Biochemist: The target is an SgcJ/EcaC family oxidoreductase from Streptomyces: MAIELTDDATKMTELYQKAFNTGDPNVVNQLYTDTAVTVWEPGNPKTGQERKDALAEFLSLKPTMNAKLRTAYVAGDAALLVVDWTIDVTGPDGTEEHHEGIGNDVLRLGEDGKWRFAIDHPFGN

The starting minibinder is: SDLFQSKDPSVVFWLHAKAYRVTGQILEAKRRGRGADVADEERRVRAMLREFEKSPSRRLRRLGRRLLAALDRN

Here is the predicted structure of the unmutated complex.
């Protein structure tokens, strides 16, 4: 399953939500730079294969994301997005749980003119 | 780490996701008749869930109770 990348940084939150909700880490990984850093576990940034493994493990829970762009700051080939998100997850006991937060995402513009996530920090402090 | 005593939403979210994943793996092994293969992991997960029951976070306290009950049923 391929996802169409965008030259518009302000569309990246919606694009990430669509990719995430496929549940397919190969789709979601298309939106990241090769050197992307994710900080989903507090204080434990992950890159490379560790980042990919963490994404796949979380998606195995079949979560559903809703995300809304709050603010975008675009400076040439870099952007900062402030994002309001929710995630709903069904537990192994069948109970659903709702989570929410405000994230800060850093984007980089690739040589192909397409934006990708360079830093994914869902609880941006 | 004192993560179990945190009310920080990011810590609570991470612990919640971790508990869902590791408890689900144990329950799946039990459903396949492989409970003996995960006995050590189950002891560690139960210890973690008991720490959740002591958390200042109501969400983690409820989660600990729910998942311990699920393990007890299987």
């Amino acid at each position: 399953m391929a996802i169409e990348l965008t030259d518009d940084a302000t569309k990246m939150t919606e694009l990430y939500q669509k990719a995430f909700n496929t549940g397919d880490p190969n789709v979601v990984n298309q939106l990241y730079t090769d050197t992307a850093v994710t900080v989903w576990e507090p204080g434990n940034p992950k890159t490379g294969q560790e980042r990919k493994d963490a994404l796949a493990e979380f998606l195995s829970l079949k979560p559903t994301m809703n995300a809304k762009l709050r603010t975008a700051y675009v400076a040439g080939d870099a952007a900062l997005l402030v994002v309001d998100w929710t995630i709903d997850v069904t537990g192994p006991d069948g109970t659903e749980e709702h989570h929410e937060g405000i994230g800060n995402d850093v984007l980089r513009l690739g040589e192909d003119g397409k934006w990708r996530f360079a830093i994914d920090h869902p609880f941006g402090n | 780490s004192d993560l179990f005593q945190s009310k920080d939403p990011s810590v609570v979210f991470w612990l919640h996701a971790k508990a869902y994943r590791v408890t689900g793996q144990i329950l799946e092994a039990k459903r396949r008749g492989r409970g003996a293969d995960v006995a050590d992991e189950e002891r560690r997960v139960r210890a973690m869930l008991r720490e959740f029951e002591k958390s200042p976070s109501r969400r983690l306290r409820r989660l600990g109770r729910r998942l311990l009950a699920a393990l007890d049923r299987n």

Structural biologist: Every structure and outcome here is a computed prediction, with no experimental test behind it.

Biochemist: What do the binder swaps p.Phe13Ile and p.Leu27Thr, both in helix 1, do?

Structural biologist: Predicted binding is much weaker. In the starting design, Phe13 nestles among the target's Phe58, Trp85, His99 and Phe123, while Leu27 rests against target Pro92. The variant cannot be placed reliably. Isoleucine may fill that aromatic pocket poorly, and threonine offers less nonpolar surface.

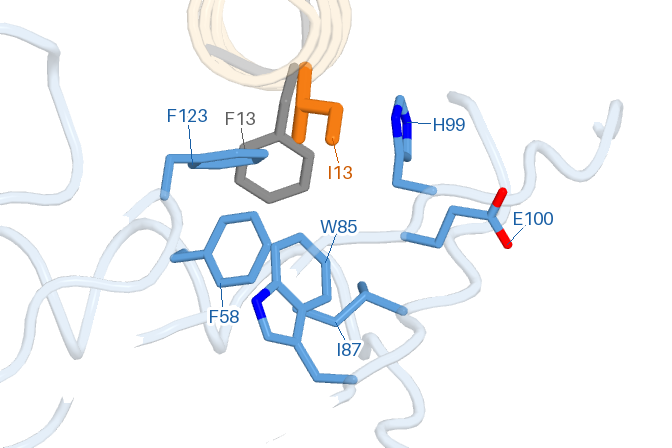
The p.Phe13Ile swap overlaid on the starting pose, with the old side chain gray, the new one orange, and target residues including Phe58, Trp85 and Phe123 blue. The close-ups each come from a single predicted structure, whose polar contacts are dashed; some don't hold up in repeat predictions, and the text doesn't count them.

Biochemist: And p.Phe13His, with p.Arg73Leu in helix 3?

Structural biologist: The calculation strongly disfavors it, and no dependable pose emerges. Binder Arg73 only grazes target Asp93, so I suspect position 13, where histidine keeps a ring but a smaller, more polar one.

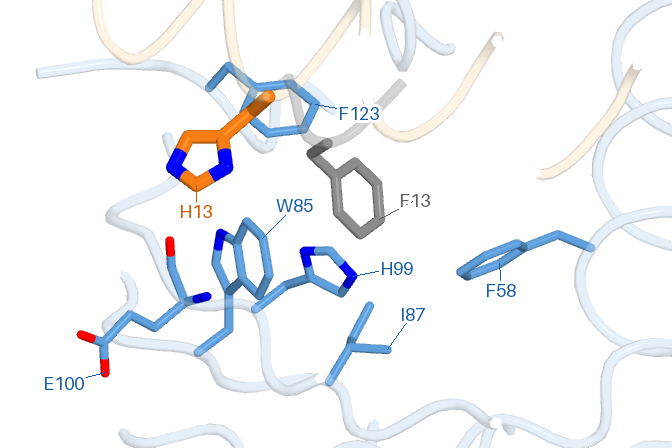
The p.Phe13His swap near target Phe58, Trp85, His99 and Phe123.

Biochemist: What about p.Arg62Met and p.Arg66Val in helix 3?

Structural biologist: Predicted binding is far weaker, with the binder's placement uncertain. Its Arg66 originally forms salt bridges with target Asp93 and Glu97 and lies against Thr95, while its Arg62 brushes Glu97. Uncharged replacements probably leave that acidic patch without partners.

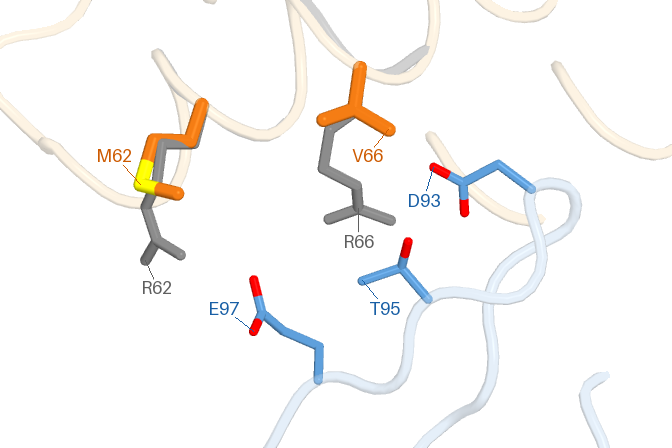
The p.Arg66Val and p.Arg62Met swaps overlaid on the starting pose, beside target Asp93, Thr95 and Glu97.

Biochemist: How does p.Ser10Phe in helix 1 fare with p.Leu67Lys in helix 3?

Structural biologist: It is heavily disfavored by the calculation. Ser10 normally meets target Phe123, and Leu67 meets target Pro92. Without a trustworthy pose, I can only infer that phenylalanine crowds a tight spot, or that lysine's charge suits the proline ring poorly.

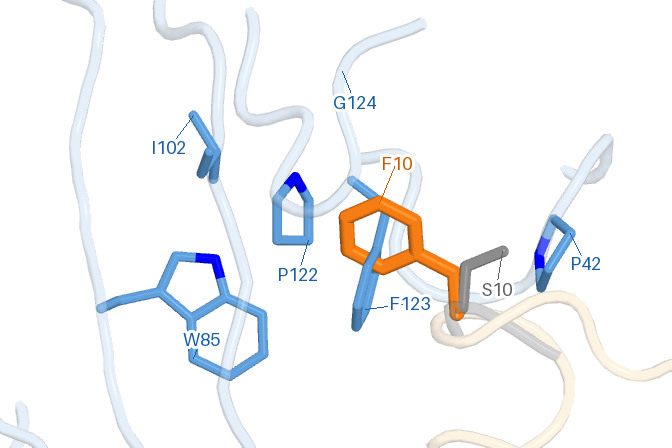
The p.Ser10Phe swap overlaid on the starting pose, near target Pro42, Trp85 and Phe123.

Biochemist: Suppose the variant has p.Ser10Ala, p.Trp14Asn and p.Leu67Tyr?

Structural biologist: Predicted binding is weaker. Besides altering the neighbors of target Phe123 and Pro92, it removes a helix 1 tryptophan that covers target Glu41 and Pro42. No clear pose results, so the contacts cannot identify the cause.

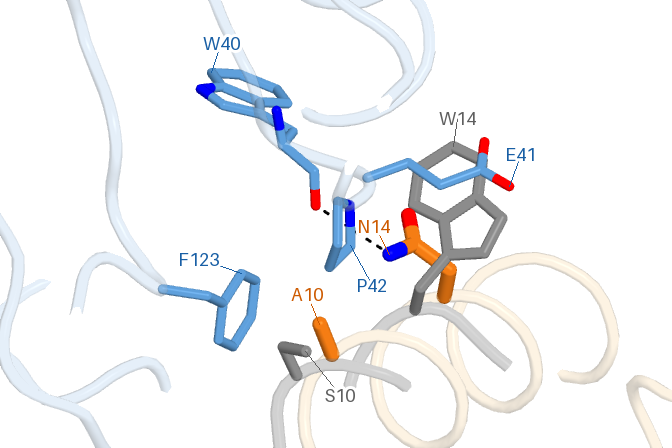
The p.Trp14Asn and p.Ser10Ala swaps near target Trp40, Glu41, Pro42 and Phe123.

Biochemist: What about p.Phe13Tyr with p.Arg66Leu?

Structural biologist: The calculation disfavors that pair by a wide margin and leaves its pose unresolved. Tyrosine would bring a hydroxyl into the target's aromatic pocket, and leucine cannot form salt bridges with target Asp93 and Glu97. Either could be costly.

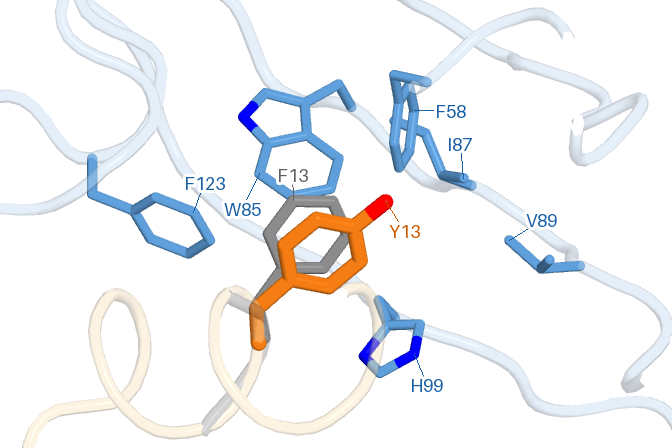
The p.Phe13Tyr swap overlaid on the starting pose, among target Phe58, Trp85, His99 and Phe123.

Biochemist: And p.His16Lys in helix 1 with p.Arg59Tyr in helix 3?

Structural biologist: Much weaker predicted binding. His16 originally lies against target Glu97 and His99, while Arg59 pairs with Glu97 and hydrogen-bonds to the backbone of target His98. The variant has no reliable placement, but a new positive charge at 16 apparently cannot substitute for that arrangement.

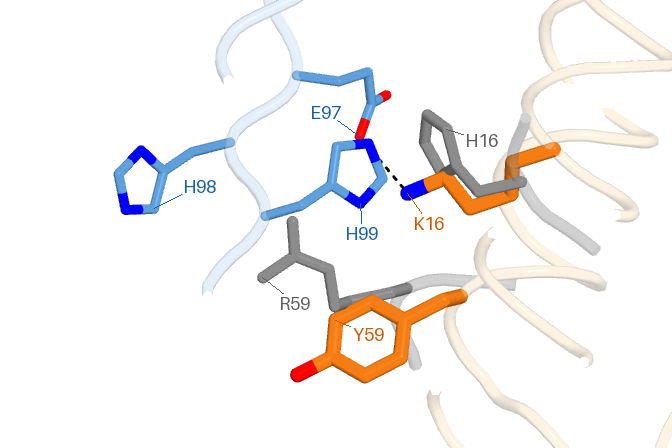
The p.His16Lys and p.Arg59Tyr swaps beside target Glu97, His98 and His99.

Biochemist: What happens with p.Arg59Gln, p.Ala70Ser and p.Arg73Lys, all in helix 3?

Structural biologist: They are disfavored by the calculation, so the starting design remains the current lead. Its Ala70 and Arg73 only skim target Asp93. Losing the charge that pairs position 59 with target Glu97 is a plausible cause, although the new pose is uncertain.

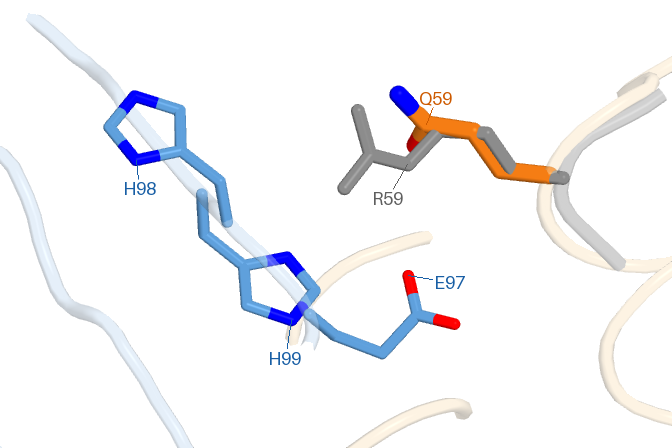
The p.Arg59Gln swap beside target Glu97, His98 and His99.

Biochemist: How about p.Ala17Met and p.Gln25Glu in helix 1, with p.Arg59Lys?

Structural biologist: Predicted binding is stronger, and all three swaps enter the current lead. Ala17 touches only target Phe58, whereas methionine also reaches Leu61, Val89 and His99. Binder position 25 has no lasting contact either way, and Lys59 loses arginine's bonds, merely brushing target His98.

Elsewhere, Leu67 gains target Asp93, His16 leaves target Glu97, and Tyr20 loses its hydrogen bond to the backbone of target Thr95. Filling a largely hydrophobic hollow with methionine probably outweighs these losses, though that swap is not isolated.

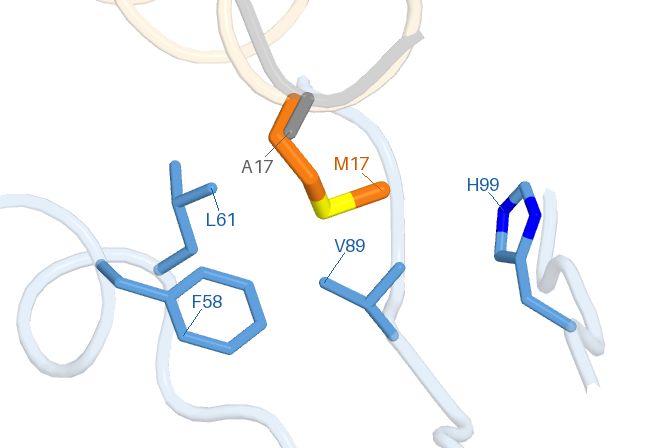
The p.Ala17Met swap among target Phe58, Leu61, Val89 and His99.

Biochemist: From there, what do p.Met17Ile, p.Leu27Tyr and p.Lys59Glu do?

Structural biologist: The calculation strongly disfavors them. The shorter, branched Ile17 keeps target Phe58 and Leu61 but misses Val89 and His99. Tyr27 scarcely reaches target Pro92, and Leu67 loses target Asp93. Glu59 makes no persistent contact, perhaps because target Glu97 repels it.

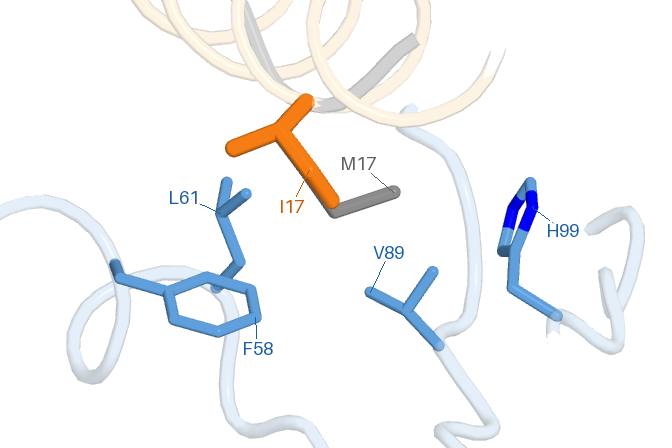
The p.Met17Ile swap among target Phe58, Leu61, Val89 and His99.

Biochemist: And p.Ser10Ala with p.Lys59Arg?

Structural biologist: This variant is favored by the calculation and becomes the current lead. Ala10 sits against target Phe123, as serine does. The restored Arg59 regains its salt bridge with target Glu97 and its hydrogen bond to the His98 backbone. Arginine's broad, charged tip can serve both partners, which may explain the gain, though alanine could contribute.

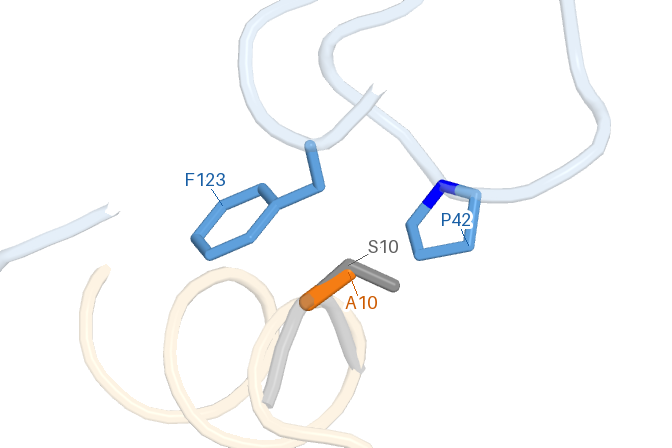
The p.Ser10Ala swap beside target Pro42 and Phe123.

Biochemist: What of p.Phe13Arg, p.Tyr20Phe and p.Leu67Ile?

Structural biologist: Predicted binding is far weaker, with no convincing pose. In the current lead, Tyr20 on helix 1 spans target Leu61, Val89, Gly91, Pro92 and Glu97, and Leu67 meets target Pro92 and Asp93. Those two swaps are conservative, so burying a charge in Phe13's pocket is my main suspect.

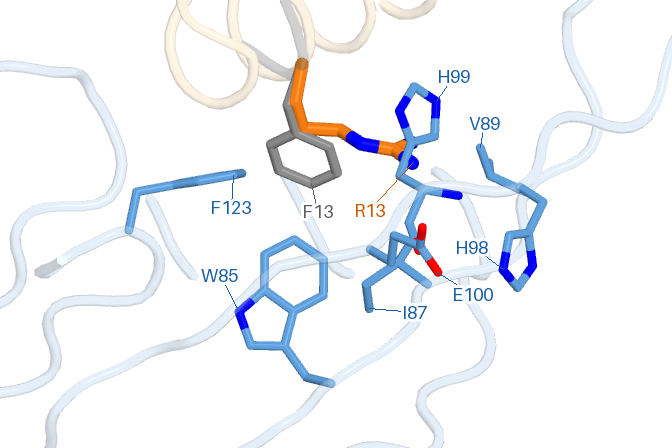
The p.Phe13Arg swap overlaid on the current lead's pose, near target Trp85, Ile87, His99 and Phe123.

Biochemist: How do p.Trp14Asn and p.Tyr20Leu compare?

Structural biologist: Predicted binding is about the same, so neither is kept. Asn14 gives up target Pro42 but retains Glu41 and hydrogen-bonds to the Trp40 backbone. Leu20 keeps target Val89, Pro92 and Glu97 while losing Leu61 and Gly91.

Target Glu97 gains a hydrogen bond from binder His16 but loses its salbridge partner, binder Arg59. The binder's Val11 and Phe13 also part from target Pro42 and Ile87, respectively. The new hydrogen bonds may offset these losses.

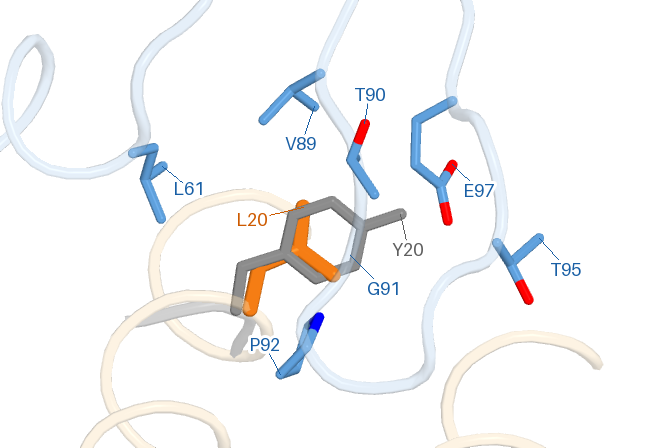
The p.Tyr20Leu swap near target Leu61, Val89, Pro92 and Glu97.

Biochemist: What about p.His16Ala with p.Leu67Tyr?

Structural biologist: The calculation favors the pair, and both join the current lead. Ala16 has only a glancing contact with target His99, which now meets binder Arg59 and hydrogen-bonds with binder Tyr20. Tyr67 covers target Pro92 and Asp93, as leucine does. Phe13 loses target Ile87, and Tyr20 loses target Gly91. Shrinking residue 16 may make room for its neighbors, or the aromatic ring at 67 may suit proline better.

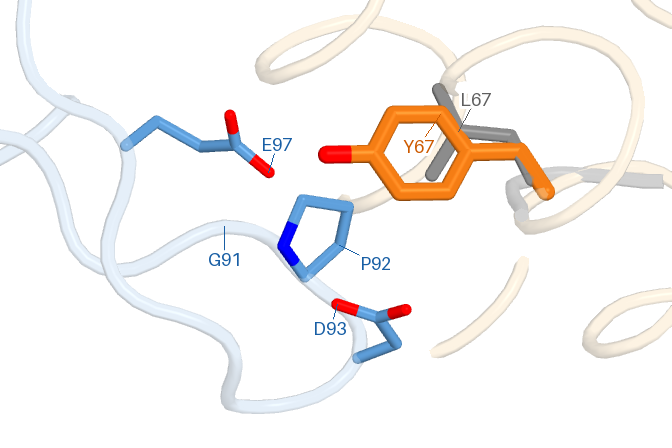
The p.Leu67Tyr swap beside target Gly91, Pro92, Asp93 and Glu97.

Biochemist: And p.Met17Ala with p.Leu27Gln?

Structural biologist: Predicted binding becomes much weaker, and the pose is unresolved. Alanine lacks methionine's reach toward target Leu61, Val89 and His99, while glutamine would put a polar group by target Pro92. Both plausibly cost hydrophobic contact.

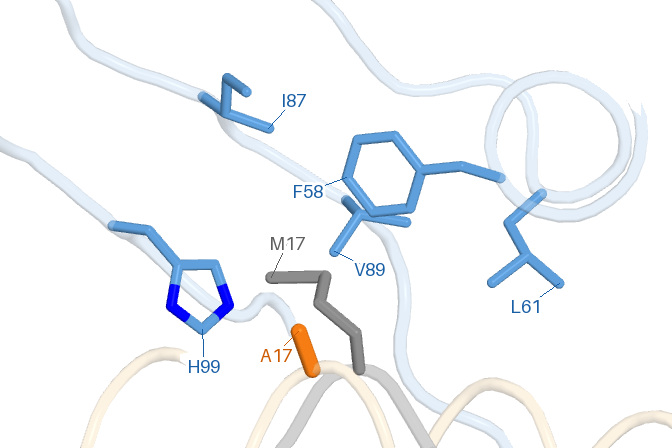
The p.Met17Ala swap among target Phe58, Leu61, Val89 and His99.

Biochemist: What do p.Val11Tyr and p.Trp14Tyr in helix 1 do?

Structural biologist: They leave predicted binding essentially unchanged and are not carried forward. Tyr11 meets target Pro42 as valine does, and Tyr14 preserves tryptophan's contacts with target Glu41 and Pro42. That loop seems to accept various side chains.

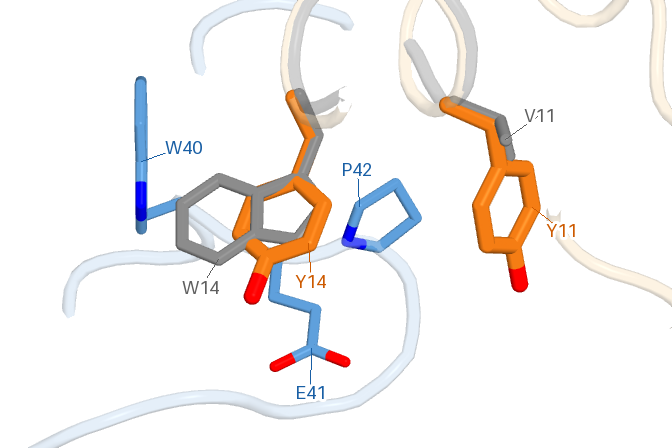
The p.Trp14Tyr and p.Val11Tyr swaps beside target Trp40, Glu41 and Pro42.

Biochemist: Which design comes out best overall?

Structural biologist: The one carrying p.Ser10Ala, p.His16Ala, p.Ala17Met, p.Gln25Glu and p.Leu67Tyr. Its predicted binding is far stronger than the starting design's, and its interface is modelled with confidence.

Its sequence is: SDLFQSKDPAVVFWLAMKAYRVTGEILEAKRRGRGADVADEERRVRAMLREFEKSPSRRLRRLGRRYLAALDRN

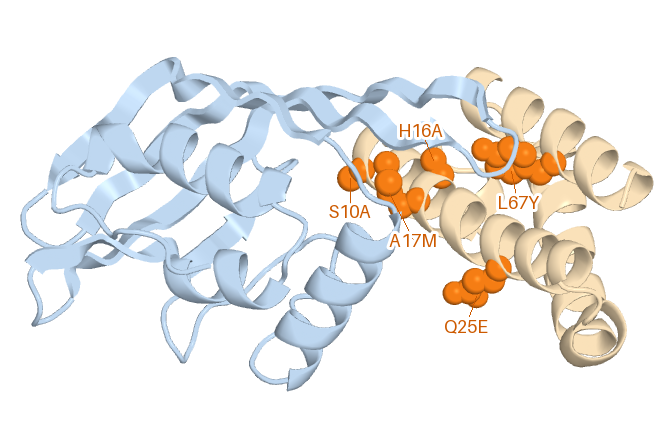
The whole final complex, with the target pale blue, the binder pale orange, and side chains that differ from the start as orange spheres.

Biochemist: So what does this target want from a binder?

Structural biologist: The swaps come in groups, so individual preferences are inferences. On helix 1, the predictions favor phenylalanine at 13 for the target's aromatic pocket and a long, flexible methionine at 17 reaching target Leu61 and Val89. They also favor small residues at 10 and 16, with Tyr20 hydrogen-bonding to target His99. Binder Leu27 and Tyr67 supply nonpolar surface for target Pro92.

Arginines answer the target's acids: binder positions 59, 62 and 66 pair with Glu97, 66 also with Asp93, and the unvaried 21 with Glu57. Binder positions 11 and 14 look more tolerant. The predictions disfavor variants that replace Phe13, shorten Met17, put bulk at 10, make 27 polar, or remove the positive charge at 59 or 66.